Mutations in an antibody Fv directed at a ferric uptake regulation protein

The target was a ferric uptake regulation protein from Alphaproteobacteria: MARTIQTAGTGLPAGVETLLDQAAAVCLARAVRLTEIRRLVLGLVLAADRPLGAYDLLEQIRATRGRPVAPPTVYRALDFLMEQGLIHKIERLSAFAGCRHMLESGHACHGHVHAAQFLICGKCGRVTELDDPHILKALLEVTRARGFSVRQTTIEAEGLCAACA

The starting Fv, numbered sequentially along each chain, was: VH: EVQLQQSGAELVRPGASVKLSCTTSGFIFFYAFIHWVKQRPEQGLEWIGRLFLLLNSIKYDPKFQGKATITVDTSSNTAYLHLSSLTSEDTAVYYCDGMKQSRGERYWGPGTSVTVSS VL: DIVMTQSPSSLTVTTGEKVTMTCKSSQSFSYDDDSDNDLTWYQQKPGQSPKLLIYWTSNRASGVPDRFTGSGSGTDFTLSISGVQAEDLAVYYCQNLFQLPHTFGAGTKLELK

A model of the two together, with the target as the first chain:
Amino acid sequence: MARTIQTAGTGLPAGVETLLDQAAAVCLARAVRLTEIRRLVLGLVLAADRPLGAYDLLEQIRATRGRPVAPPTVYRALDFLMEQGLIHKIERLSAFAGCRHMLESGHACHGHVHAAQFLICGKCGRVTELDDPHILKALLEVTRARGFSVRQTTIEAEGLCAACA
Amino acid sequence: EVQLQQSGAELVRPGASVKLSCTTSGFIFFYAFIHWVKQRPEQGLEWIGRLFLLLNSIKYDPKFQGKATITVDTSSNTAYLHLSSLTSEDTAVYYCDGMKQSRGERYWGPGTSVTVSS
Amino acid sequence: DIVMTQSPSSLTVTTGEKVTMTCKSSQSFSYDDDSDNDLTWYQQKPGQSPKLLIYWTSNRASGVPDRFTGSGSGTDFTLSISGVQAEDLAVYYCQNLFQLPHTFGAGTKLELK
Repeated sequence: MARTIQTAGTGLPAGVETLLDQAAAVCLARAVRLTEIRRLVLGLVLAADRPLGAYDLLEQIRATRGRPVAPPTVYRALDFLMEQGLIHKIERLSAFAGCRHMLESGHACHGHVHAAQFLICGKCGRVTELDDPHILKALLEVTRARGFSVRQTTIEAEGLCAACA
Repeated sequence: EVQLQQSGAELVRPGASVKLSCTTSGFIFFYAFIHWVKQRPEQGLEWIGRLFLLLNSIKYDPKFQGKATITVDTSSNTAYLHLSSLTSEDTAVYYCDGMKQSRGERYWGPGTSVTVSS
Repeated sequence: DIVMTQSPSSLTVTTGEKVTMTCKSSQSFSYDDDSDNDLTWYQQKPGQSPKLLIYWTSNRASGVPDRFTGSGSGTDFTLSISGVQAEDLAVYYCQNLFQLPHTFGAGTKLELK
């Protein structure tokens, strides 16, 4: 029995295609499906050098597929990817970045609080993702003392990067 | 909150050129989506073109190619509409409208009146 | 180019009446998942800039009263106002955002008796 293996024909970098295969495996293990459109959206987010918004994605999807996609379809894909912890929303930008740490580790994150820490340059829009355990620990200690059970957290700090200062 | 400010009224002669500005505030400009729209006196709206700054993607209605050019100055958070070879048909109010990535959010500038007369 | 045809060109009604206006595209457009087209409605009051009213065919923008209802599919789109009020005096435009160029309809002017 011969199976056709598709090459990276989407125009995405090969390193991104590897992350997408890992994301598909994570989804399969959770009994959910990384559909063609969900995979494409995730790939574009992972390939970008900056967070992308829904309408940025719509523009790029139109160029990639040759067949248009409705804005609600992109928003539904983004909602799914956030629910799976595969992307993070950056509220100040209304834009999305991929969760590379989870995908690059090759391990599913089970029962752990997802903590995203972002430094946002207000001039150029570049974003630096932090993973500082002291920040997360302090938050969990404070919220736990108040009986609050944190499920997800995002910390966004807007300022100027070294290049724009 | 998002605001769009547009340059003041222009009175110009036929054959001249004009440069209209649209300055945004209240969000990170690099993520701005700017559309330009023409409205002739007592008439409807015409889409000229749009800019997706992050993607450096500019698109025009074919009927405005050669007439209109969209440019940006990121240091001042300003988009420009250049109109060339002006005629009486170019007499209109020119709006910029900014689109945030949030669902359904669009913000219109107050418009710039351009009058082309001899 | 996609042409957006609005009808009627004007309406004269009394407050409290229901009004319906239409917007028809020259080309049919559908998505794989049967999502609504990115068809947008604006309200432009005299002397003002346009204001977003309806996006994605049927979704009211923030702050838009429940009396405004958008619907449609394929080539045929409708804006309805149930119980017209004095502040609804405006010209209403549709815009195609699902295909380039993003053309507007010619508008429907709503007048009150």

None of these antibodies was made or assayed, so every structure and every effect on binding is a computed prediction.

Trial 1. We began with light p.Ser35Thr + light p.Trp56Phe. In CDR-L1, Ser35 had hydrogen-bonded to target Thr73 and Arg76. In CDR-L2, Trp56 had hydrogen-bonded to target Tyr55 and lain against target Pro71, Pro72 and Tyr75. The predicted effect was strongly unfavorable for binding, and the starting design remained the parent. The variant could not be placed reliably on the target. Phenylalanine has a smaller ring than tryptophan and no NH to donate, which may explain the loss, although the added methyl of threonine could also have contributed.

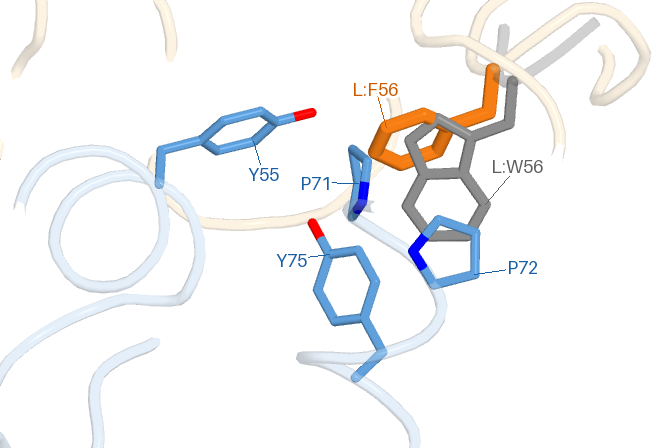
Light p.Trp56Phe is shown beside target Tyr55, Pro71, Pro72 and Tyr75, with the old side chain gray, the new one orange and the target residues blue. Throughout, dashed lines are the polar contacts of just the one model drawn; a bond that most other predictions lack is treated as absent in the text.

Trial 2. Next came heavy p.Arg103Lys + light p.Phe98Tyr. Arg103, in CDR-H3, had rested against target Tyr75 and formed a salt bridge with target Asp79, while Phe98, in CDR-L3, had only grazed target Arg62. Modelled target engagement improved, and this variant became the parent. Lys103 kept the Tyr75 contact but not the salt bridge, so that ion pair was evidently dispensable. Tyr98 settled against target Pro68, which light Phe29 no longer touched. Aromatic rings pair well with proline, but the gain could not be assigned to either mutation alone.

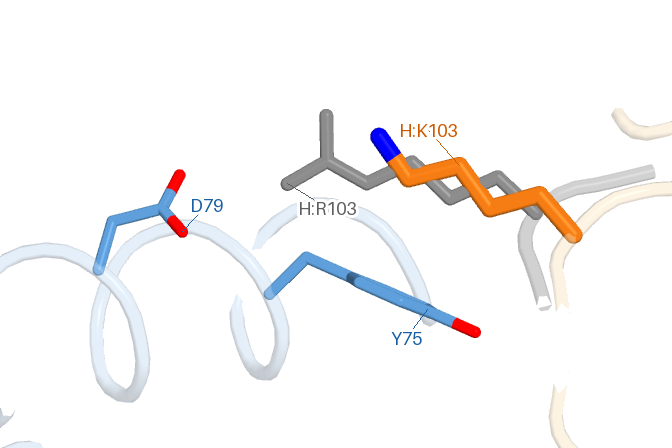
Heavy p.Arg103Lys is shown with target Tyr75 and Asp79.

Trial 3. We then examined heavy p.Tyr31Ile + light p.Trp56Ala. Tyr31, in CDR-H1, had hydrogen-bonded to the backbone of target Pro51 and nestled among target Pro51, Leu93, Ala95 and Gly125. Trp56 had held target Tyr55 and the patch around target Pro71. The variant's predicted affinity decreased sharply, and the parent was kept. No dependable complex emerged. Each mutation removed a broad ring together with its hydrogen bond, so either loss might have been enough.

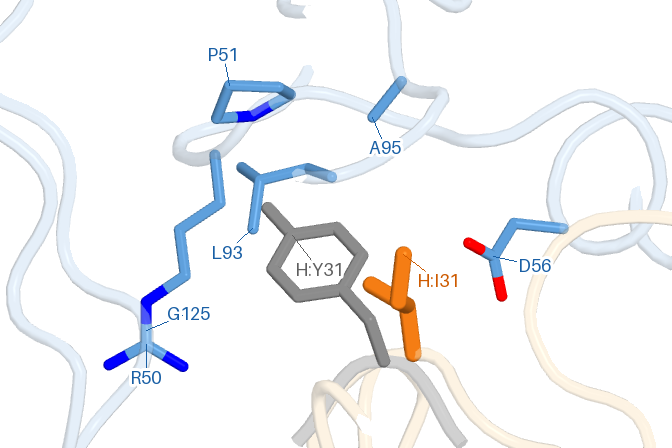
Heavy p.Tyr31Ile, laid onto the parent's pose, is shown with target Pro51, Leu93, Ala95 and Gly125.

Trial 4. Heavy p.Lys103Tyr replaced the CDR-H3 lysine that had lain against target Tyr75. The computed effect was highly unfavorable for binding, and the mutation was dropped. The binding mode became uncertain. Since arginine and lysine had both been accommodated here, the site probably suited a flexible, positively charged chain better than a rigid ring.

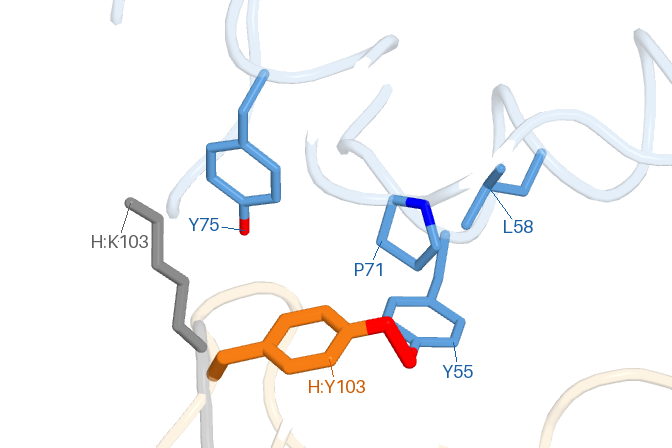
Heavy p.Lys103Tyr is shown with target Tyr55, Leu58, Pro71 and Tyr75.

Trial 5. Heavy p.Ser57Asp changed a CDR-H2 serine that had hydrogen-bonded to target Glu59. Predicted engagement fell far below that of the parent, which stayed in place. There was no trustworthy structure to inspect, but the chemistry suggested a reason. A hydroxyl can donate a hydrogen bond to glutamate, whereas aspartate would bring one negative charge up against another.

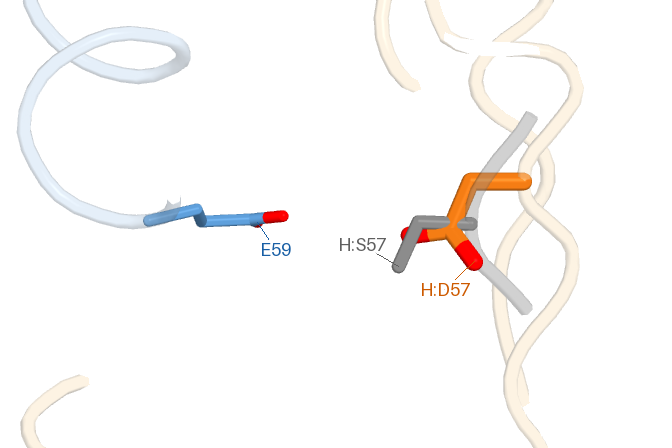
Heavy p.Ser57Asp is shown with target Glu59.

Trial 6. In heavy p.Ser102Leu + light p.Leu97Val, both third loops changed. Ser102 had hydrogen-bonded to target Ser94, and Leu97 had used its backbone to hydrogen-bond to target Arg62. Expected affinity decreased greatly, and neither mutation was kept. The variant found no well-defined position on the target. Leucine could not replace the serine hydroxyl, and the branched valine might have shifted the CDR-L3 backbone, but these effects were not separated.

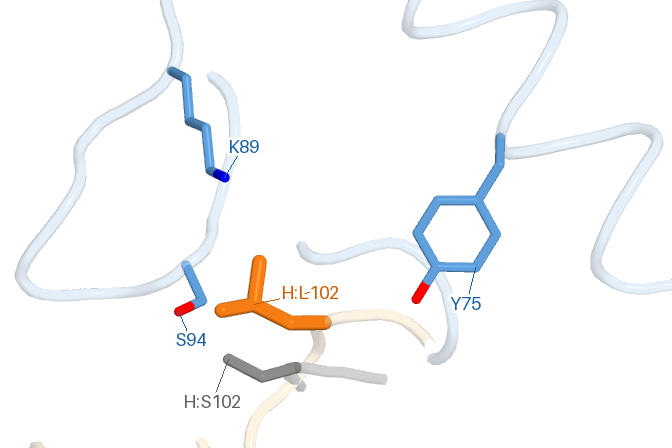
Heavy p.Ser102Leu is shown with target Tyr75, Lys89 and Ser94.

Trial 7. Heavy p.Ser102Tyr + light p.Ser30Lys altered the same partner of target Ser94, along with a CDR-L1 serine that had just brushed target Pro68. The predicted effect was strongly unfavorable for binding, leaving the parent unchanged. Tyr102 lost the hydrogen bond and only skimmed target Tyr75, Lys89 and Ser94, while Lys30 remained marginal. Neighboring heavy Gln101 also lost contact with Ser94, though it gained a hydrogen bond to the backbone of target Asp56. With the leucine result, this suggested that heavy position 102 favored a small polar residue, although both trials carried a second mutation.

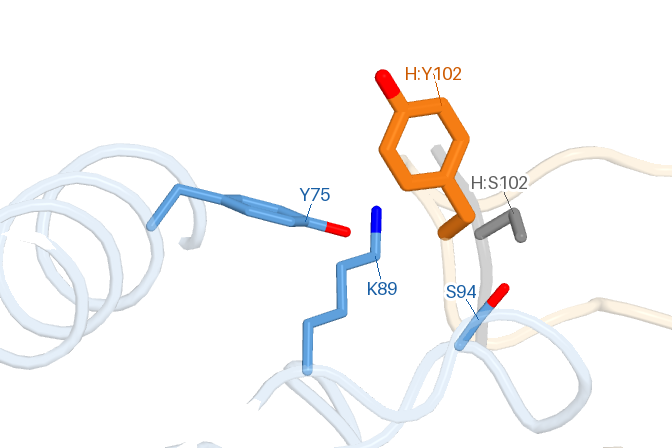
Heavy p.Ser102Tyr is shown with target Tyr75, Lys89 and Ser94.

Trial 8. We turned to heavy p.Leu55Ser + light p.Asp33Ile. Leu55, in CDR-H2, had leaned on target Asp56, Glu59 and Gln60. Asp33, in CDR-L1, had made a hydrogen bond to target Thr73 and a salt bridge to target Arg76. Modelled engagement was comparable to that of the parent, which was retained. Ser55 made no lasting contact, while Ile33 met target Ile37, and light Asp32 gained a backbone hydrogen bond with target Pro68. Either the old contacts mattered little, or the new ones offset their loss.

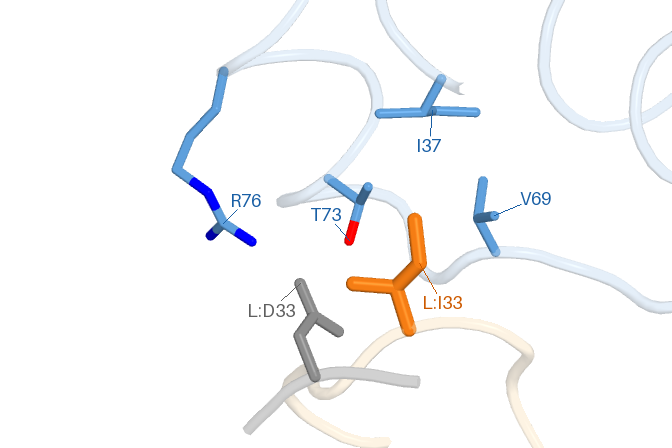
Light p.Asp33Ile is shown with target Ile37, Val69, Thr73 and Arg76.

Trial 9. Light p.Asp33Asn removed the charge from that same partner of target Thr73 and Arg76. Predicted affinity was maintained, and the parent did not change. Asn33 had no persistent contact, but light Asp34 took over both the hydrogen bond and the salt bridge. Light Asp36 reached target Pro72, and light Ser35 let go of Thr73. This aspartate-rich loop seemed able to rearrange, which would explain why it tolerated different residues at position 33.

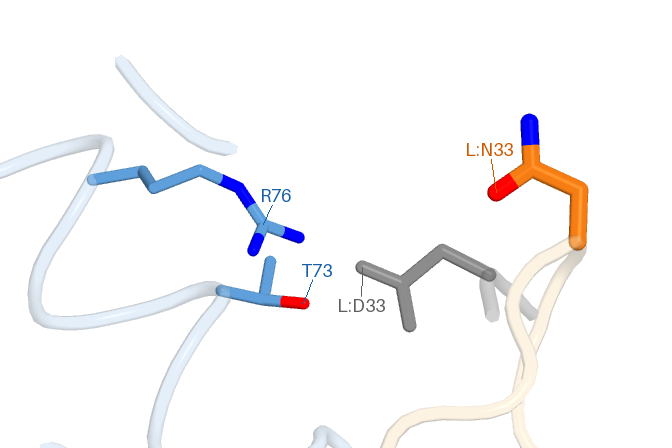
Light p.Asp33Asn is shown with target Thr73 and Arg76.

Trial 10. Light p.Asp33Ile + light p.Asp38Trp replaced two acids in CDR-L1. Asp33 had engaged target Thr73 and Arg76, while Asp38 had formed a salt bridge with target Arg62 and touched target Pro71. The computed effect was very unfavorable for binding, and the pair was discarded. No credible bound structure resulted. Because Ile33 had been tolerated in trial 8, suspicion fell on the bulk and lost charge at position 38, though removing both acids together might also have mattered.

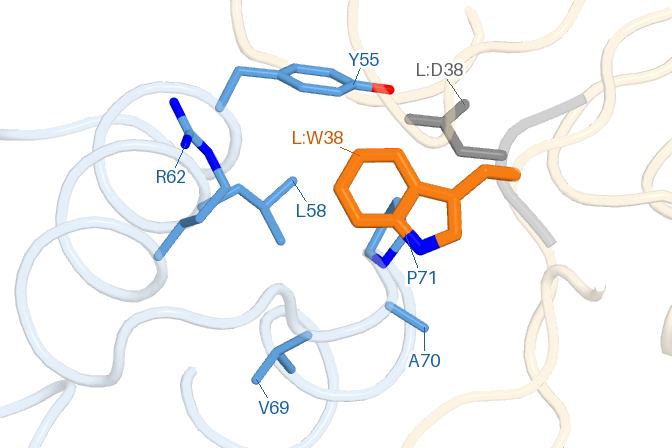
Light p.Asp38Trp is shown with target Tyr55, Arg62 and Pro71.

Trial 11. Heavy p.Leu55Tyr put a ring where leucine had touched target Asp56, Glu59 and Gln60. Predicted engagement was greatly reduced, so the parent stood. The variant's placement was unreliable. Serine had been tolerated here in a paired trial, so the loss of leucine's contacts seemed a less likely cause than a large, rigid side chain that did not fit.

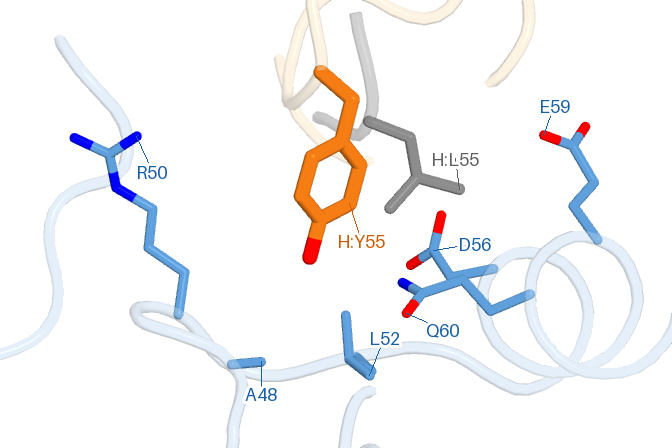
Heavy p.Leu55Tyr is shown with target Leu52, Asp56, Glu59 and Gln60.

Trial 12. Heavy p.Phe30Asn + light p.Tyr98Asp exchanged two rings for small polar groups. Phe30, in CDR-H1, had lain against target Cys124, and Tyr98 against target Pro68. Expected affinity decreased steeply, and the variant was set aside. Asn30 hydrogen-bonded to the backbone of Cys124, while Asp98 hardly reached target Arg62. Light Phe29 returned to Pro68, and several heavy-chain contacts shifted. The new hydrogen bond probably could not make up for the lost aromatic surface, though neither position was tested alone.

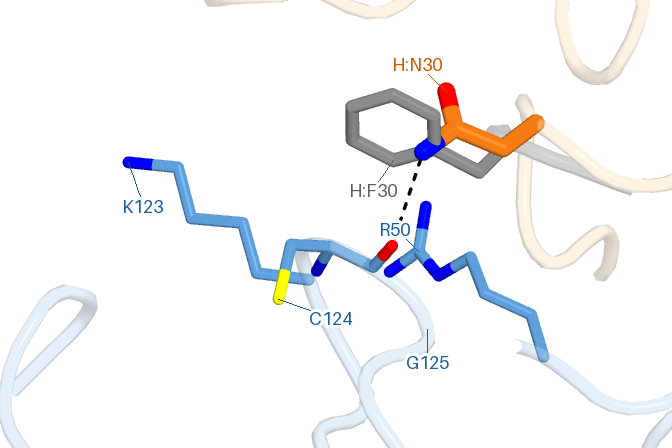
Heavy p.Phe30Asn is shown with target Arg50, Lys123, Cys124 and Gly125.

Trial 13. Heavy p.Leu55Arg again changed the leucine beside target Asp56, Glu59 and Gln60. The predicted effect was favorable for binding, and the variant became the parent. Arg55 formed a salt bridge with Asp56. Heavy Phe33 and heavy Phe52 traded partners, the former moving to Glu59 and the latter to Asp56, and heavy Gln101 now bonded to the backbone of Asp56 instead of its side chain. Arginine likely suited this acidic helix because it supplied a positive charge, which leucine, serine and tyrosine all lacked, on a chain that could bend to fit.

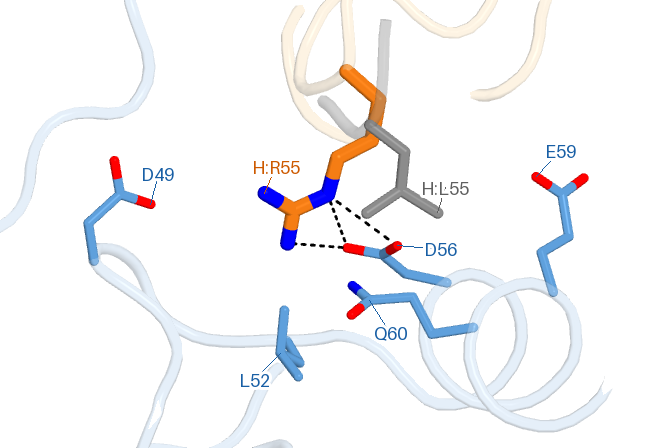
Heavy p.Leu55Arg is shown with target Asp56, Glu59 and Gln60.

Trial 14. We then considered heavy p.Phe52Tyr + heavy p.Met99Phe. Phe52, in CDR-H2, had rested against target Asp56, and Met99, in CDR-H3, against target Tyr55. Modelled engagement improved, making this the new parent. Tyr52 kept its contact and added a hydrogen bond to Asp56, while Phe99 stayed against Tyr55. Heavy Ile28, Arg55 and Lys100 gained contacts with target Ile120, Gln60 and Ser94, respectively, although light Ser35 lost its bond to target Thr73. Both the added hydroxyl and the ring-to-ring contact could have helped, and their shares remained unknown.

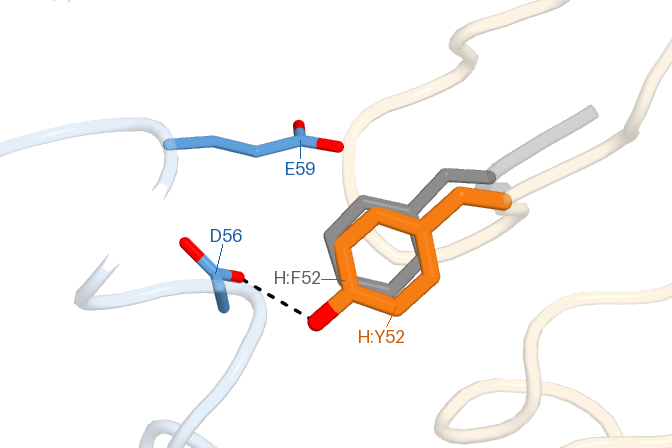
Heavy p.Phe52Tyr is shown with target Asp56 and Glu59.

Trial 15. Heavy p.Tyr31Arg + heavy p.Leu54Ile changed the tyrosine seated among target Pro51, Leu93, Ala95 and Gly125, and a CDR-H2 leucine that had touched target Arg50. Predicted affinity decreased drastically, and the parent was kept. No convincing arrangement of the complex appeared. Arginine would put a charge into a largely nonpolar site close to target Arg50. As in trial 3, losing the tyrosine was a plausible cause, but the second mutation could not be excluded.

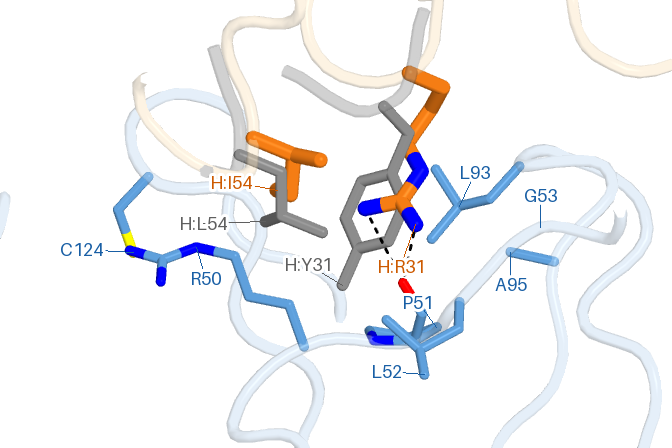
Heavy p.Tyr31Arg + heavy p.Leu54Ile is shown with target Arg50, Pro51, Leu93 and Ala95.

Trial 16. Heavy p.Phe33Arg replaced a CDR-H1 ring that had lain against target Tyr55 and Glu59. The computed effect was strongly unfavorable for binding, and the mutation was not carried forward. The binding mode was left unresolved. Despite the nearby acids, this position probably needed a ring against Tyr55. Heavy Arg50 already paired with Glu59, so another cation may have been hard to accommodate.

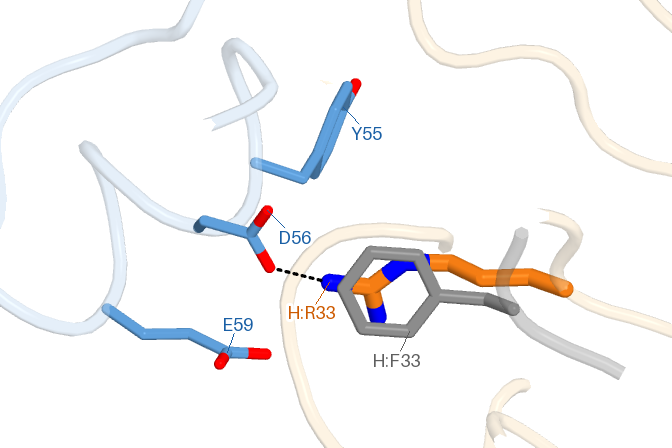
Heavy p.Phe33Arg is shown with target Tyr55, Asp56 and Glu59.

The best design overall came from trial 14, and it was predicted to bind far better than the start, with a confidently modelled interface. It carried heavy p.Phe52Tyr + heavy p.Leu55Arg + heavy p.Met99Phe + heavy p.Arg103Lys + light p.Phe98Tyr, giving this sequence: VH: EVQLQQSGAELVRPGASVKLSCTTSGFIFFYAFIHWVKQRPEQGLEWIGRLYLLRNSIKYDPKFQGKATITVDTSSNTAYLHLSSLTSEDTAVYYCDGFKQSKGERYWGPGTSVTVSS VL: DIVMTQSPSSLTVTTGEKVTMTCKSSQSFSYDDDSDNDLTWYQQKPGQSPKLLIYWTSNRASGVPDRFTGSGSGTDFTLSISGVQAEDLAVYYCQNLYQLPHTFGAGTKLELK

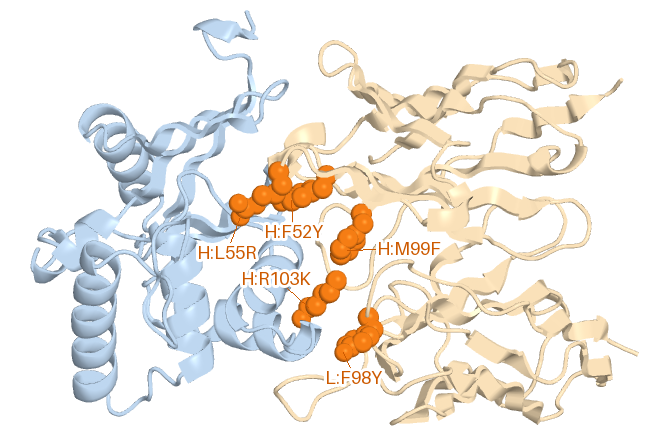
The whole final complex is shown with the target pale blue, the binder pale orange and the side chains that differ from the start as orange spheres.

Taken together, the predictions favored aromatic residues over the target's tyrosines, prolines and nonpolar patches. Heavy Phe33, heavy Phe99 and light Trp56 surrounded target Tyr55, while heavy Gln101 hydrogen-bonded to the backbone there. Heavy Tyr31 sat between target Pro51 and Leu93, heavy Phe30 lay by target Cys124, and light Tyr31 and Tyr98 covered target Pro68.

At target Asp56 and Glu59, they favored cations and hydrogen-bond donors in CDR-H2: arginine at heavy 50 and 55, tyrosine at 52 and serine at 57. Elsewhere they favored a flexible cation at heavy 103, a small hydroxyl at heavy 102 and aspartate at light 38. Light Asp32 paired with target Arg65 and Arg67, while light 33 tolerated change.

The clearest things to avoid, each predicted from a single mutation, were an acid at heavy 57, tyrosine at heavy 55 or 103, and arginine at heavy 33. Paired mutations also argued, less directly, against adding bulk at heavy 102 or light 38 and against giving up the rings at heavy 30 and 31 or light 56 and 98.